The target is a bacterial DUF695 domain-containing protein: MKRLLDILLGRSQPPPARSEGLIALSTAVVTMEVQLGFRPGQEAALVFRPVESPYFDRASQELDELLALSAREAGTEYRTQVDRYRYRWVILSDPDFEDLITAVHMLAQTLLEQGFGEQLLAAVFRFTSPEGQPFYWIYQYKRGRFTPFAPRGDQQRDHALELRLANALQRELPIEPELERWYPLWGIPL

The starting design is a 66-residue minibinder: MMSKEDIKQLKFVLDGLLKYKRNNDDDDDDDDDDDAADLDFYQFQLFQFIGRFGIKEVFRVMMKLL

The two are predicted to dock like this:
């Protein structure tokens, strides 16, 4: 019981983030678009775990200032949002998907260098299936692996599409092999 | 009310937390790094369960699973 409380309060120490696997998406998007008809979206996000400290406002201001500087230097449009579960989303927009990947990667690297790496949970990239249904590739920073996520309303998910994506891209992305680790991210704001 | 899929996911998260604790206490590190890499997501999943179902229902189900 005490150990579960420590984890719920964020007192565990997870391993460092692994950012190098994200770049594989640059080649995988070509396969998705050209061979499979999946279309990349124009939005992606970084997701951060909630700050449990009484100094939340100060850390949040430092993060916002860093985001504004990084986005201005990269020329990338961004917005931030805190979801109902108190996770922070930094959402980047670019009509060029390669530029979008680069912007997400560079921002994540800057945040890691500035000491925000412990809070960094995932990168999320929006796509559309040939049938017009949204889906996401989620990069889990601590594992260095991608998982597919195809939410459908009412907290349902399209497992068939997710398995199809994983099978089709298994040689191009470092995909998480354990299905139980394909964690849902309900309420993605993009 | 939690679906069967929800309860299965919660059990997976709880089993992972318990496995991580047992393995750390024994200093057997062969597979502990895999479990530690999921801790952020275990926390995220628990917060989502609490937000979706309320803390009382999540606690009730957790006690039945343990």
């Amino acid at each position: 019981m005490k150990r579960l409380l420590d984890i719920l309060l964020g007192r565990s120490q997870p391993p460092p983030a692994r950012s190098e696997g994200l770049i594989a998406l640059s080649t995988a998007v070509v396969t998705m678009e050209v061979q499979l008809g999946f279309r990349p979206g124009q939005e992606a996000a970084l997701v951060f775990r909630p700050v449990e400290s009484p100094y939340f406002d100060r850390a949040s201001q430092e993060l916002d200032e860093l985001l504004a500087l990084s986005a201005r230097e990269a020329g990338t449009e961004y917005r931030t949002q805190v979801d109902r579960y108190r996770y922070r989303w930094v959402i980047l927009s670019d009509p060029d998907f390669e530029d979008l990947i680069t912007a997400v990667h560079m921002l994540a690297q800057t945040l890691l260098e500035q000491g925000f790496g412990e809070q960094l949970l995932a990168a999320v990239f929006r796509f559309t299936s040939p049938e017009g249904q949204p889906f996401y590739w989620i990069y889990q920073y601590k594992r260095g692996r991608f998982t597919p996520f195809a939410p459908r309303g009412d907290q349902q998910r399209d497992h068939a599409l997710e398995l199809r994506l994983a099978n089709a891209l298994q040689r191009e992305l470092p995909i998480e092999p354990e299905l139980e680790r394909w964690y849902p991210l309900w309420g993605i704001p993009l | 009310m939690m679906s069967k899929e929800d309860i299965k996911q919660l059990k997976f998260v709880l089993d992972g937390l318990l496995k991580y604790k047992r393995n750390n206490d024994d200093d057997d590190d062969d597979d502990d790094d895999d479990d530690a890499a999921d801790l952020d997501f275990y926390q995220f999943q628990l917060f989502q369960f609490i937000g979706r179902f309320g803390i009382k229902e999540v606690f009730r189900v957790m006690m039945k699973l343990l």

The site combines a hydrophobic and aromatic surface, including target Tyr87, Leu121, Tyr183 and Trp186, with a basic patch of Lys142, Arg143 and Arg181. The binder's second helix lies across both, while its first reaches target His159, Glu180 and the target's N-terminal helix. All structures and outcomes here are computed rather than measured, and real binding may differ. Each trial mutates the incumbent, the best design so far.

Trial 1. What happens to affinity when E5Y/D38L is introduced into the binder?

Prediction: Affinity falls sharply. In the incumbent, Glu5 hydrogen-bonds to target His159, while binder Asp38 forms salt bridges with target Arg143 and Arg181 and a hydrogen bond with Tyr183. Leucine can supply none of the aspartate's polar bonds, a plausible cost, but the variant cannot be placed reliably and either mutation could be responsible.

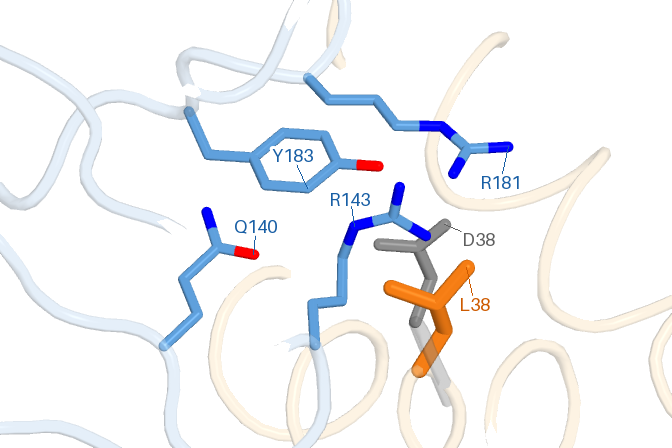
D38L is shown with the old side chain gray, the new one orange, and target Gln140, Arg143, Arg181 and Tyr183 blue. Dashes in these pictures mark polar contacts in a single prediction; the text follows the consensus of the predictions, so the two can differ.

Trial 2. Does M62F undermine what the incumbent already does well?

Prediction: Yes, it undermines binding. Met62, in the binder's third helix, has no consistent target contact, and the variant's position is uncertain, so contacts do not explain the loss.

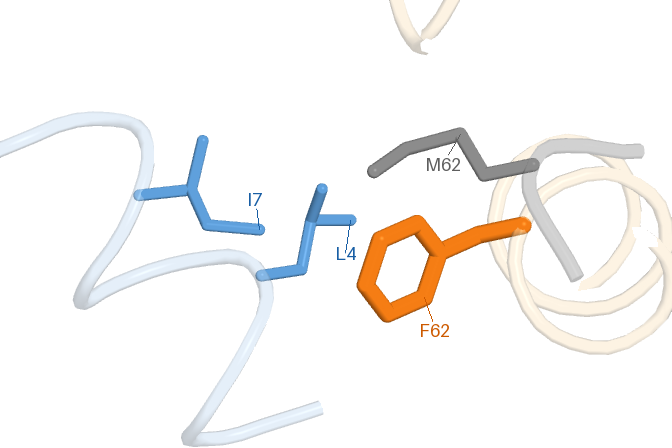
M62F is shown with target Leu4 and Ile7.

Trial 3. Might the D38M/R52N variant be expected to bind more poorly?

Prediction: Yes, poorer binding is expected. Methionine removes the charge facing the basic patch. Asparagine shortens binder Arg52, which hydrogen-bonds to target Gln155 and rests against Trp186. Either loss could matter, and the new contacts are unresolved.

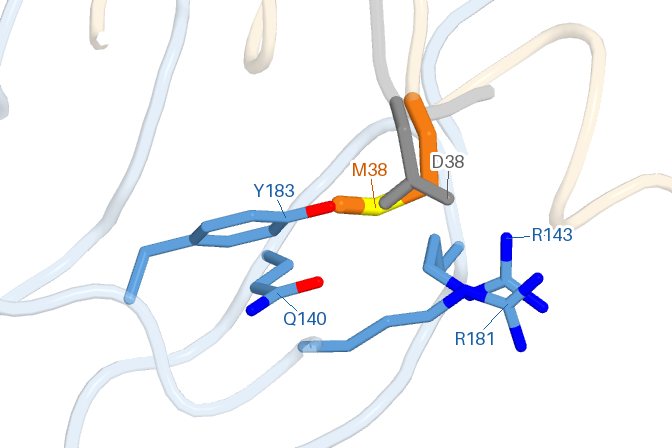
D38M, laid onto the earlier design's pose, is shown with target Gln140, Arg143, Arg181 and Tyr183.

Trial 4. What is the verdict on A37S/G51I: tighter, looser or the same binding?

Prediction: Much looser. Binder Ala37 sits against target Lys142 and Arg143, and the backbone of binder Gly51 hydrogen-bonds to target Arg84. A branched isoleucine might obstruct that close approach, but there is no dependable model of the complex, and serine may share the blame.

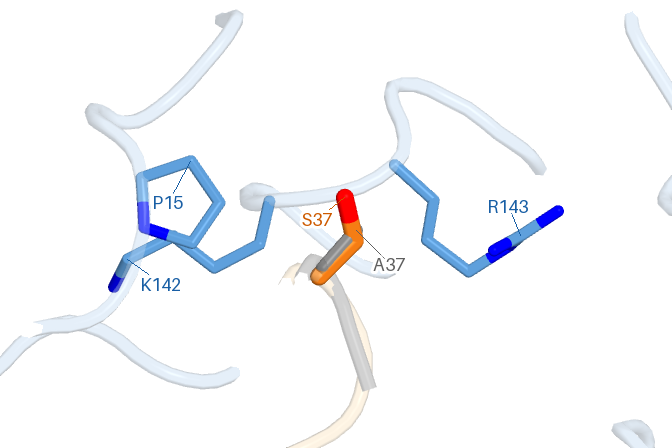
A37S is shown with target Pro15, Lys142 and Arg143.

Trial 5. Where does K21R belong: stronger binder, weaker binder or no change?

Prediction: Weaker binder. Lys21, in the binder's first helix, leans on target Arg3, whereas arginine finds no lasting partner. The bond from binder Gly51 to target Arg84 also disappears. Keeping the charge apparently does not preserve the fit.

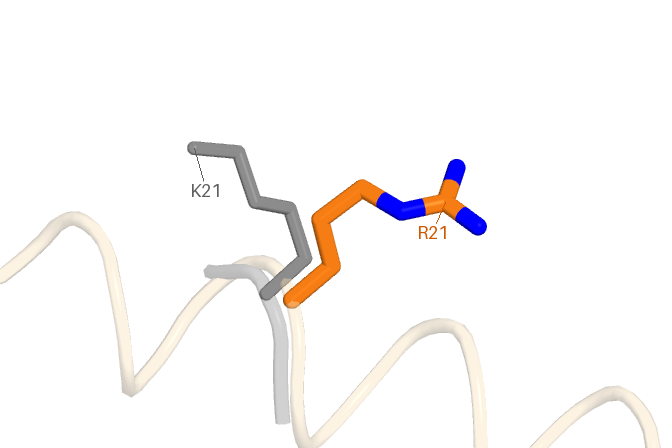
K21R is shown with the old binder laid onto the new pose and no target residue close enough to draw.

Trial 6. How does affinity respond to F47I/R52F?

Prediction: Affinity falls. Binder Phe47 lies against target Tyr87, and isoleucine gives up its aromatic ring. Phenylalanine at binder position 52 cannot reproduce arginine's hydrogen bond to target Gln155. Both are possible causes, though the variant's placement is too uncertain to tell.

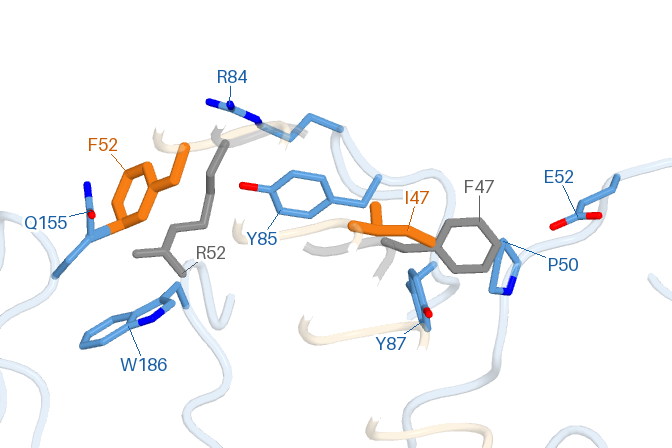
F47I/R52F is shown with target residues including Tyr85, Tyr87, Gln155 and Trp186.

Trial 7. Does Q9E undermine the incumbent's hold on the target?

Prediction: Yes, it weakens that hold. Gln9, in the binder's first helix, only grazes target Glu180 and Tyr183. A new negative charge beside Glu180 may be repelled, although no reliable arrangement emerges to confirm this.

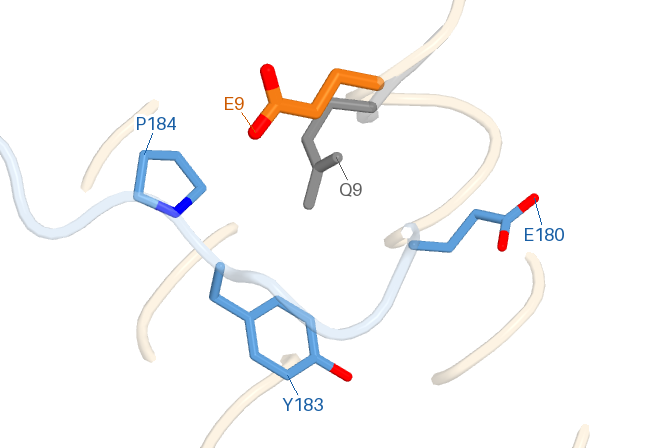
Q9E, laid onto the earlier design's pose, is shown with target Glu180, Tyr183 and Pro184.

Trial 8. Might the F41N variant be expected to bind more poorly?

Prediction: No; binding should be similar. Binder Phe41 nestles against target Leu121, Gln140 and Tyr183. Asparagine loses the Leu121 contact, keeps Tyr183 and hydrogen-bonds to Gln140, while binder Met62 now meets target Leu4. These gains may offset the lost ring. The starting design remains the incumbent.

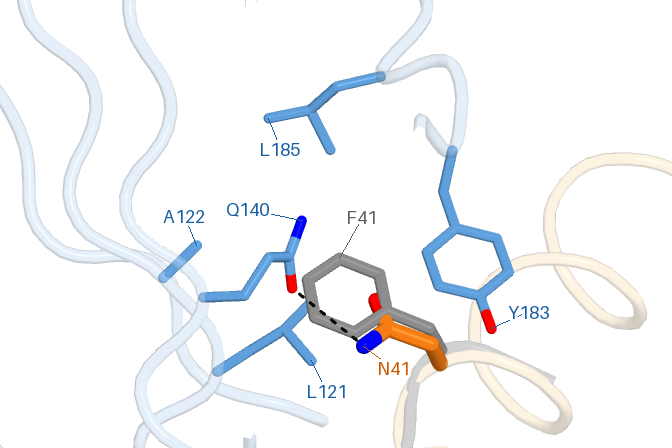
F41N is shown with target Leu121, Ala122, Gln140, Tyr183 and Leu185.

Trial 9. Is binding with A37Q/M62F tighter, looser or the same?

Prediction: Tighter. Binder Gln37 gives up alanine's contact with target Lys142 but adds a hydrogen bond to Arg143, against which binder Asp38 now also packs. Binder Phe62 has no stable contact, and binder Phe47 leaves target Tyr87. Since M62F alone fares worse, Gln37 probably drives the gain, by itself or together with Phe62. Both mutations are carried forward.

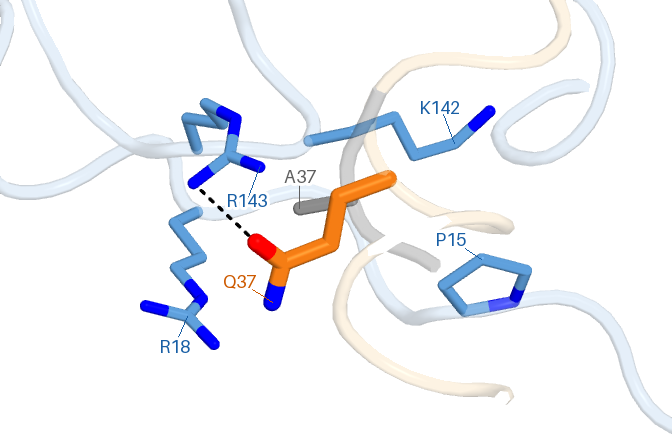
A37Q is shown with target Pro15, Arg18, Lys142 and Arg143.

Trial 10. Does Q43R make a stronger binder, a weaker binder or no change?

Prediction: Weaker binder. Gln43, in the incumbent's second helix, just brushes target Tyr87. Arginine puts a positive charge near target Arg49, so repulsion is the likely cause.

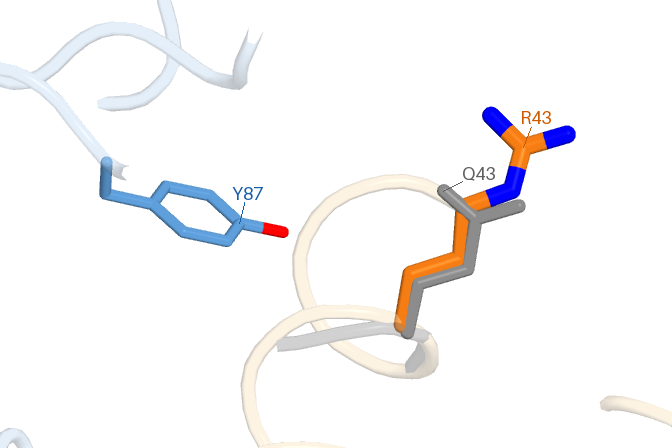
Q43R is shown with target Tyr87.

Trial 11. What happens to affinity when N24V/D29I is introduced?

Prediction: Affinity rises. Neither binder position, 24 in the first helix or 29 in the following loop, contacts the target consistently before or after. Elsewhere, binder Leu17, Lys21 and Asp31 gain contacts with target Leu8, Ile7 and Pro15, respectively. The benefit may be indirect, through how this region settles, and neither mutation can be singled out. Both join the incumbent.

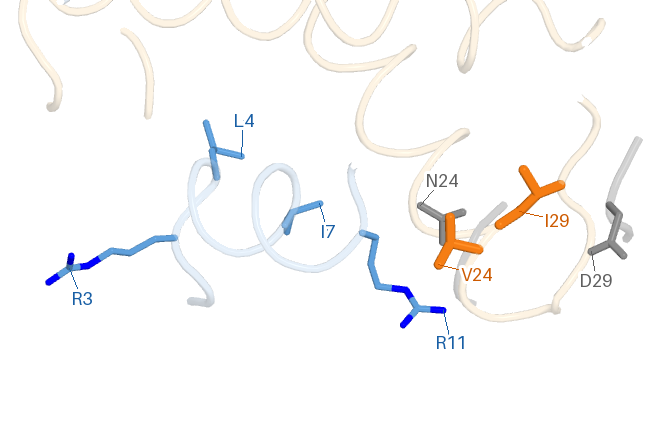
N24V/D29I is shown with target Arg3, Leu4, Ile7 and Arg11.

Trial 12. Does Q37A/K56S undermine what the incumbent does well?

Prediction: Yes, severely. Binder Ala37 touches target Lys142 and Arg143 but lacks glutamine's hydrogen bond, and binder positions 31 and 37 both lose target Pro15. New contacts from binder Asp40 to target Arg49 and binder Phe62 to target Leu8 apparently cannot compensate. This supports a role for Gln37, though K56S, in the third helix with no regular partner before or after, may contribute.

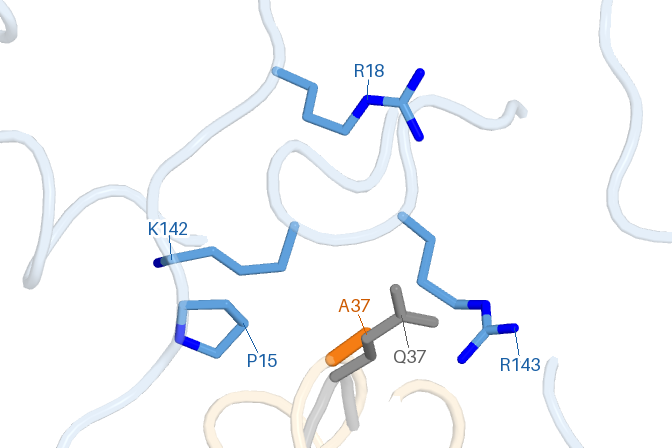
Q37A is shown with target Pro15, Arg18, Lys142 and Arg143.

Trial 13. Might D38Q/F47A be expected to bind more poorly?

Prediction: Yes, far poorer binding is expected. Glutamine can hydrogen-bond but cannot replace binder Asp38's salt bridges to target Arg143 and Arg181. Alanine removes the ring of binder Phe47, which again meets target Tyr87 in the incumbent. The variant has no trustworthy placement, and the two costs cannot be separated.

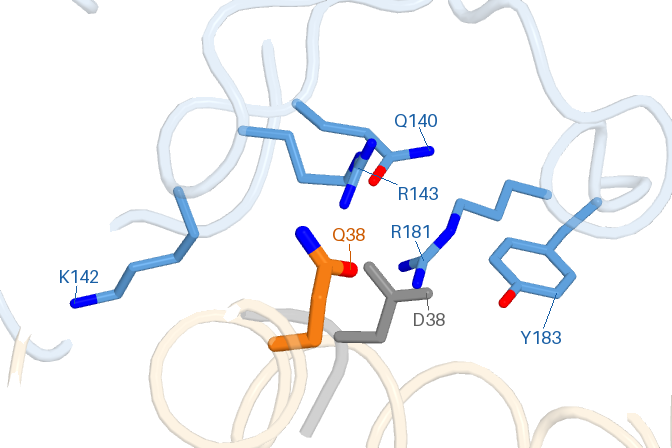
D38Q is shown with target Gln140, Lys142, Arg143, Arg181 and Tyr183.

Trial 14. What is the verdict on E5W/Q48S: tighter, looser or the same?

Prediction: Much looser. Tryptophan replaces the glutamate bonded to target His159. Binder Gln48 lies against target Tyr85 and Trp186 and hydrogen-bonds to the latter's backbone, which serine is probably too short to reach. Either mutation could account for the loss, and where the new side chains sit is unclear.

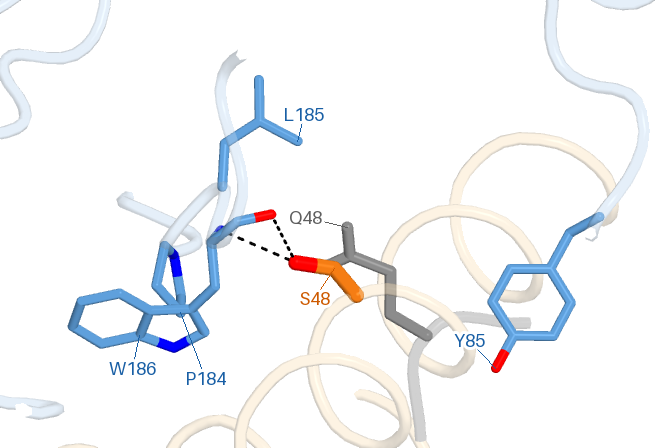
Q48S is shown with target Tyr85, Pro184, Leu185 and Trp186.

Trial 15. Which bin takes F59D: stronger binder, weaker binder or no change?

Prediction: Stronger binder. Phe59, in the binder's third helix, touches target Met1. Aspartate keeps that contact, hydrogen-bonds to the Met1 backbone and reaches target Leu4. A carboxylate plausibly suits the free backbone NH groups near the start of a helix. Binder Tyr20 also gains a hydrogen bond to the backbone of target Gln13, and binder Ile29 and Asp38 settle against target Gln13 and Arg181, respectively, while binder Leu17 loses target Leu8. F59D is kept.

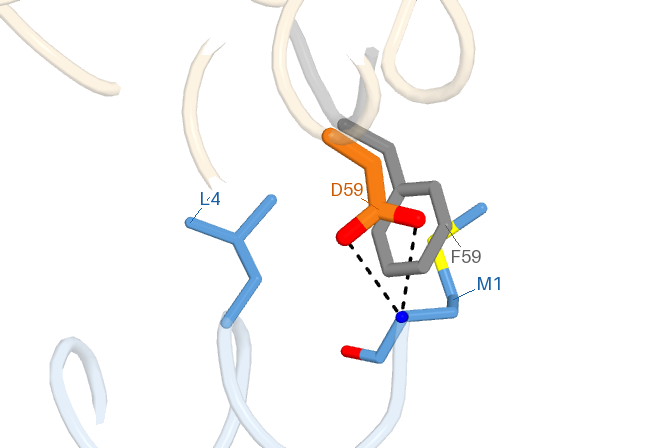
F59D is shown with target Met1 and Leu4.

Trial 16. What does Y42D do to affinity?

Prediction: Affinity falls steeply. Binder Tyr42 only skims target Tyr183, and the variant cannot be positioned with confidence, so contacts explain little. The ring may support the binder's own fold, or aspartate, a poor helix former, may unsettle the second helix.

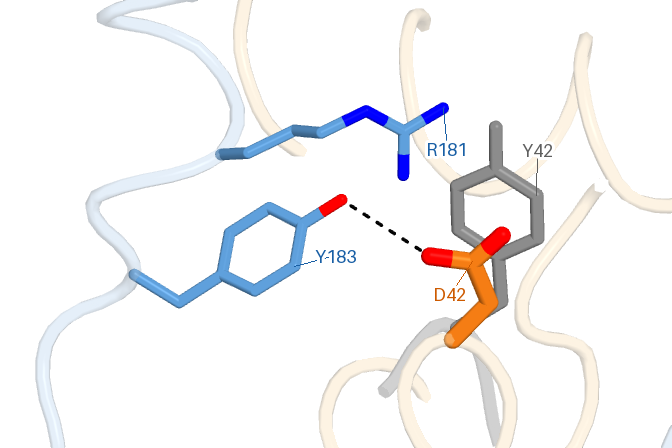
Y42D is shown with target Arg181 and Tyr183.

Trial 17. Does E5Y/Q43W undermine the incumbent's fit?

Prediction: Yes, greatly. Binder Glu5, the partner of target His159, is again replaced. Binder Gln43 lightly touches target Leu8, Arg49 and Tyr87, where tryptophan may be too bulky. No convincing complex emerges, and neither mutation is isolated.

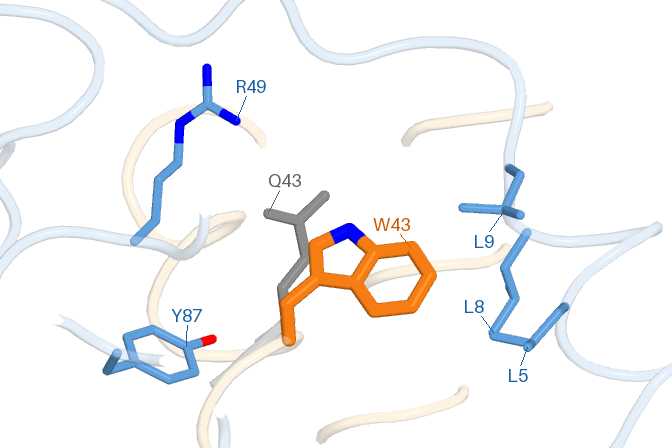
Q43W is shown with target Leu5, Leu8, Leu9, Arg49 and Tyr87.

The best design overall carries N24V/D29I/A37Q/F59D/M62F. Its interface is modelled with confidence, and it is predicted to bind far better than the start.

Its sequence is: MMSKEDIKQLKFVLDGLLKYKRNVDDDDIDDDDDDAQDLDFYQFQLFQFIGRFGIKEVDRVFMKLL

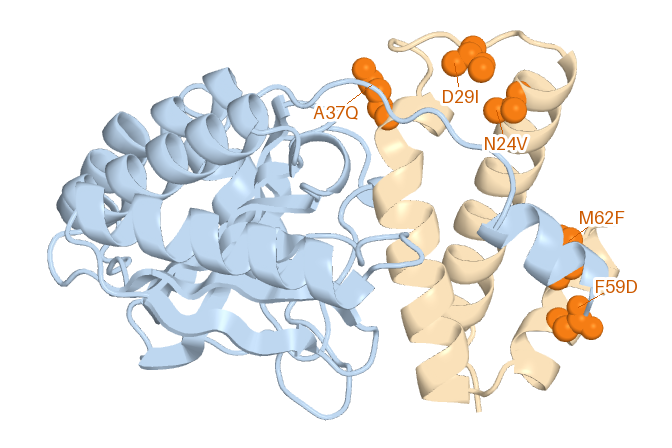
The final complex has the target pale blue, the binder pale orange and the side chains that differ from the start as orange spheres.

The predictions favor a binder whose second helix meets the basic patch with acidic and polar side chains: Asp34 and Asp38 for target Arg143 and Arg181, binder Asp40 for target Arg49 and Lys142, and binder Gln37 for target Arg143. Farther along, the binder's aromatic Phe44 and Phe47 cover target Tyr87, while its long polar Gln45, Gln48 and Arg52 hydrogen-bond to target Pro184, Trp186 and Gln155, respectively. Binder position 41 accepts either phenylalanine or asparagine.

Around that core, the favored design keeps binder Glu5 beside target His159 and binder Phe12 against target Tyr183. It meets the target's N-terminus with Asp59 and the adjoining helix with hydrophobic Leu46, Val58 and Phe62, although M62F alone is unfavorable. Binder Val24 and Ile29 are supported only as a pair.

The predictions disfavor like charges beside target Arg49 or Glu180, arginine at binder position 21 and aspartate at 42. They also argue against replacing binder Glu5, Gln37, Asp38, Phe47, Gln48, Gly51 or Arg52, though that evidence comes entirely from paired mutations.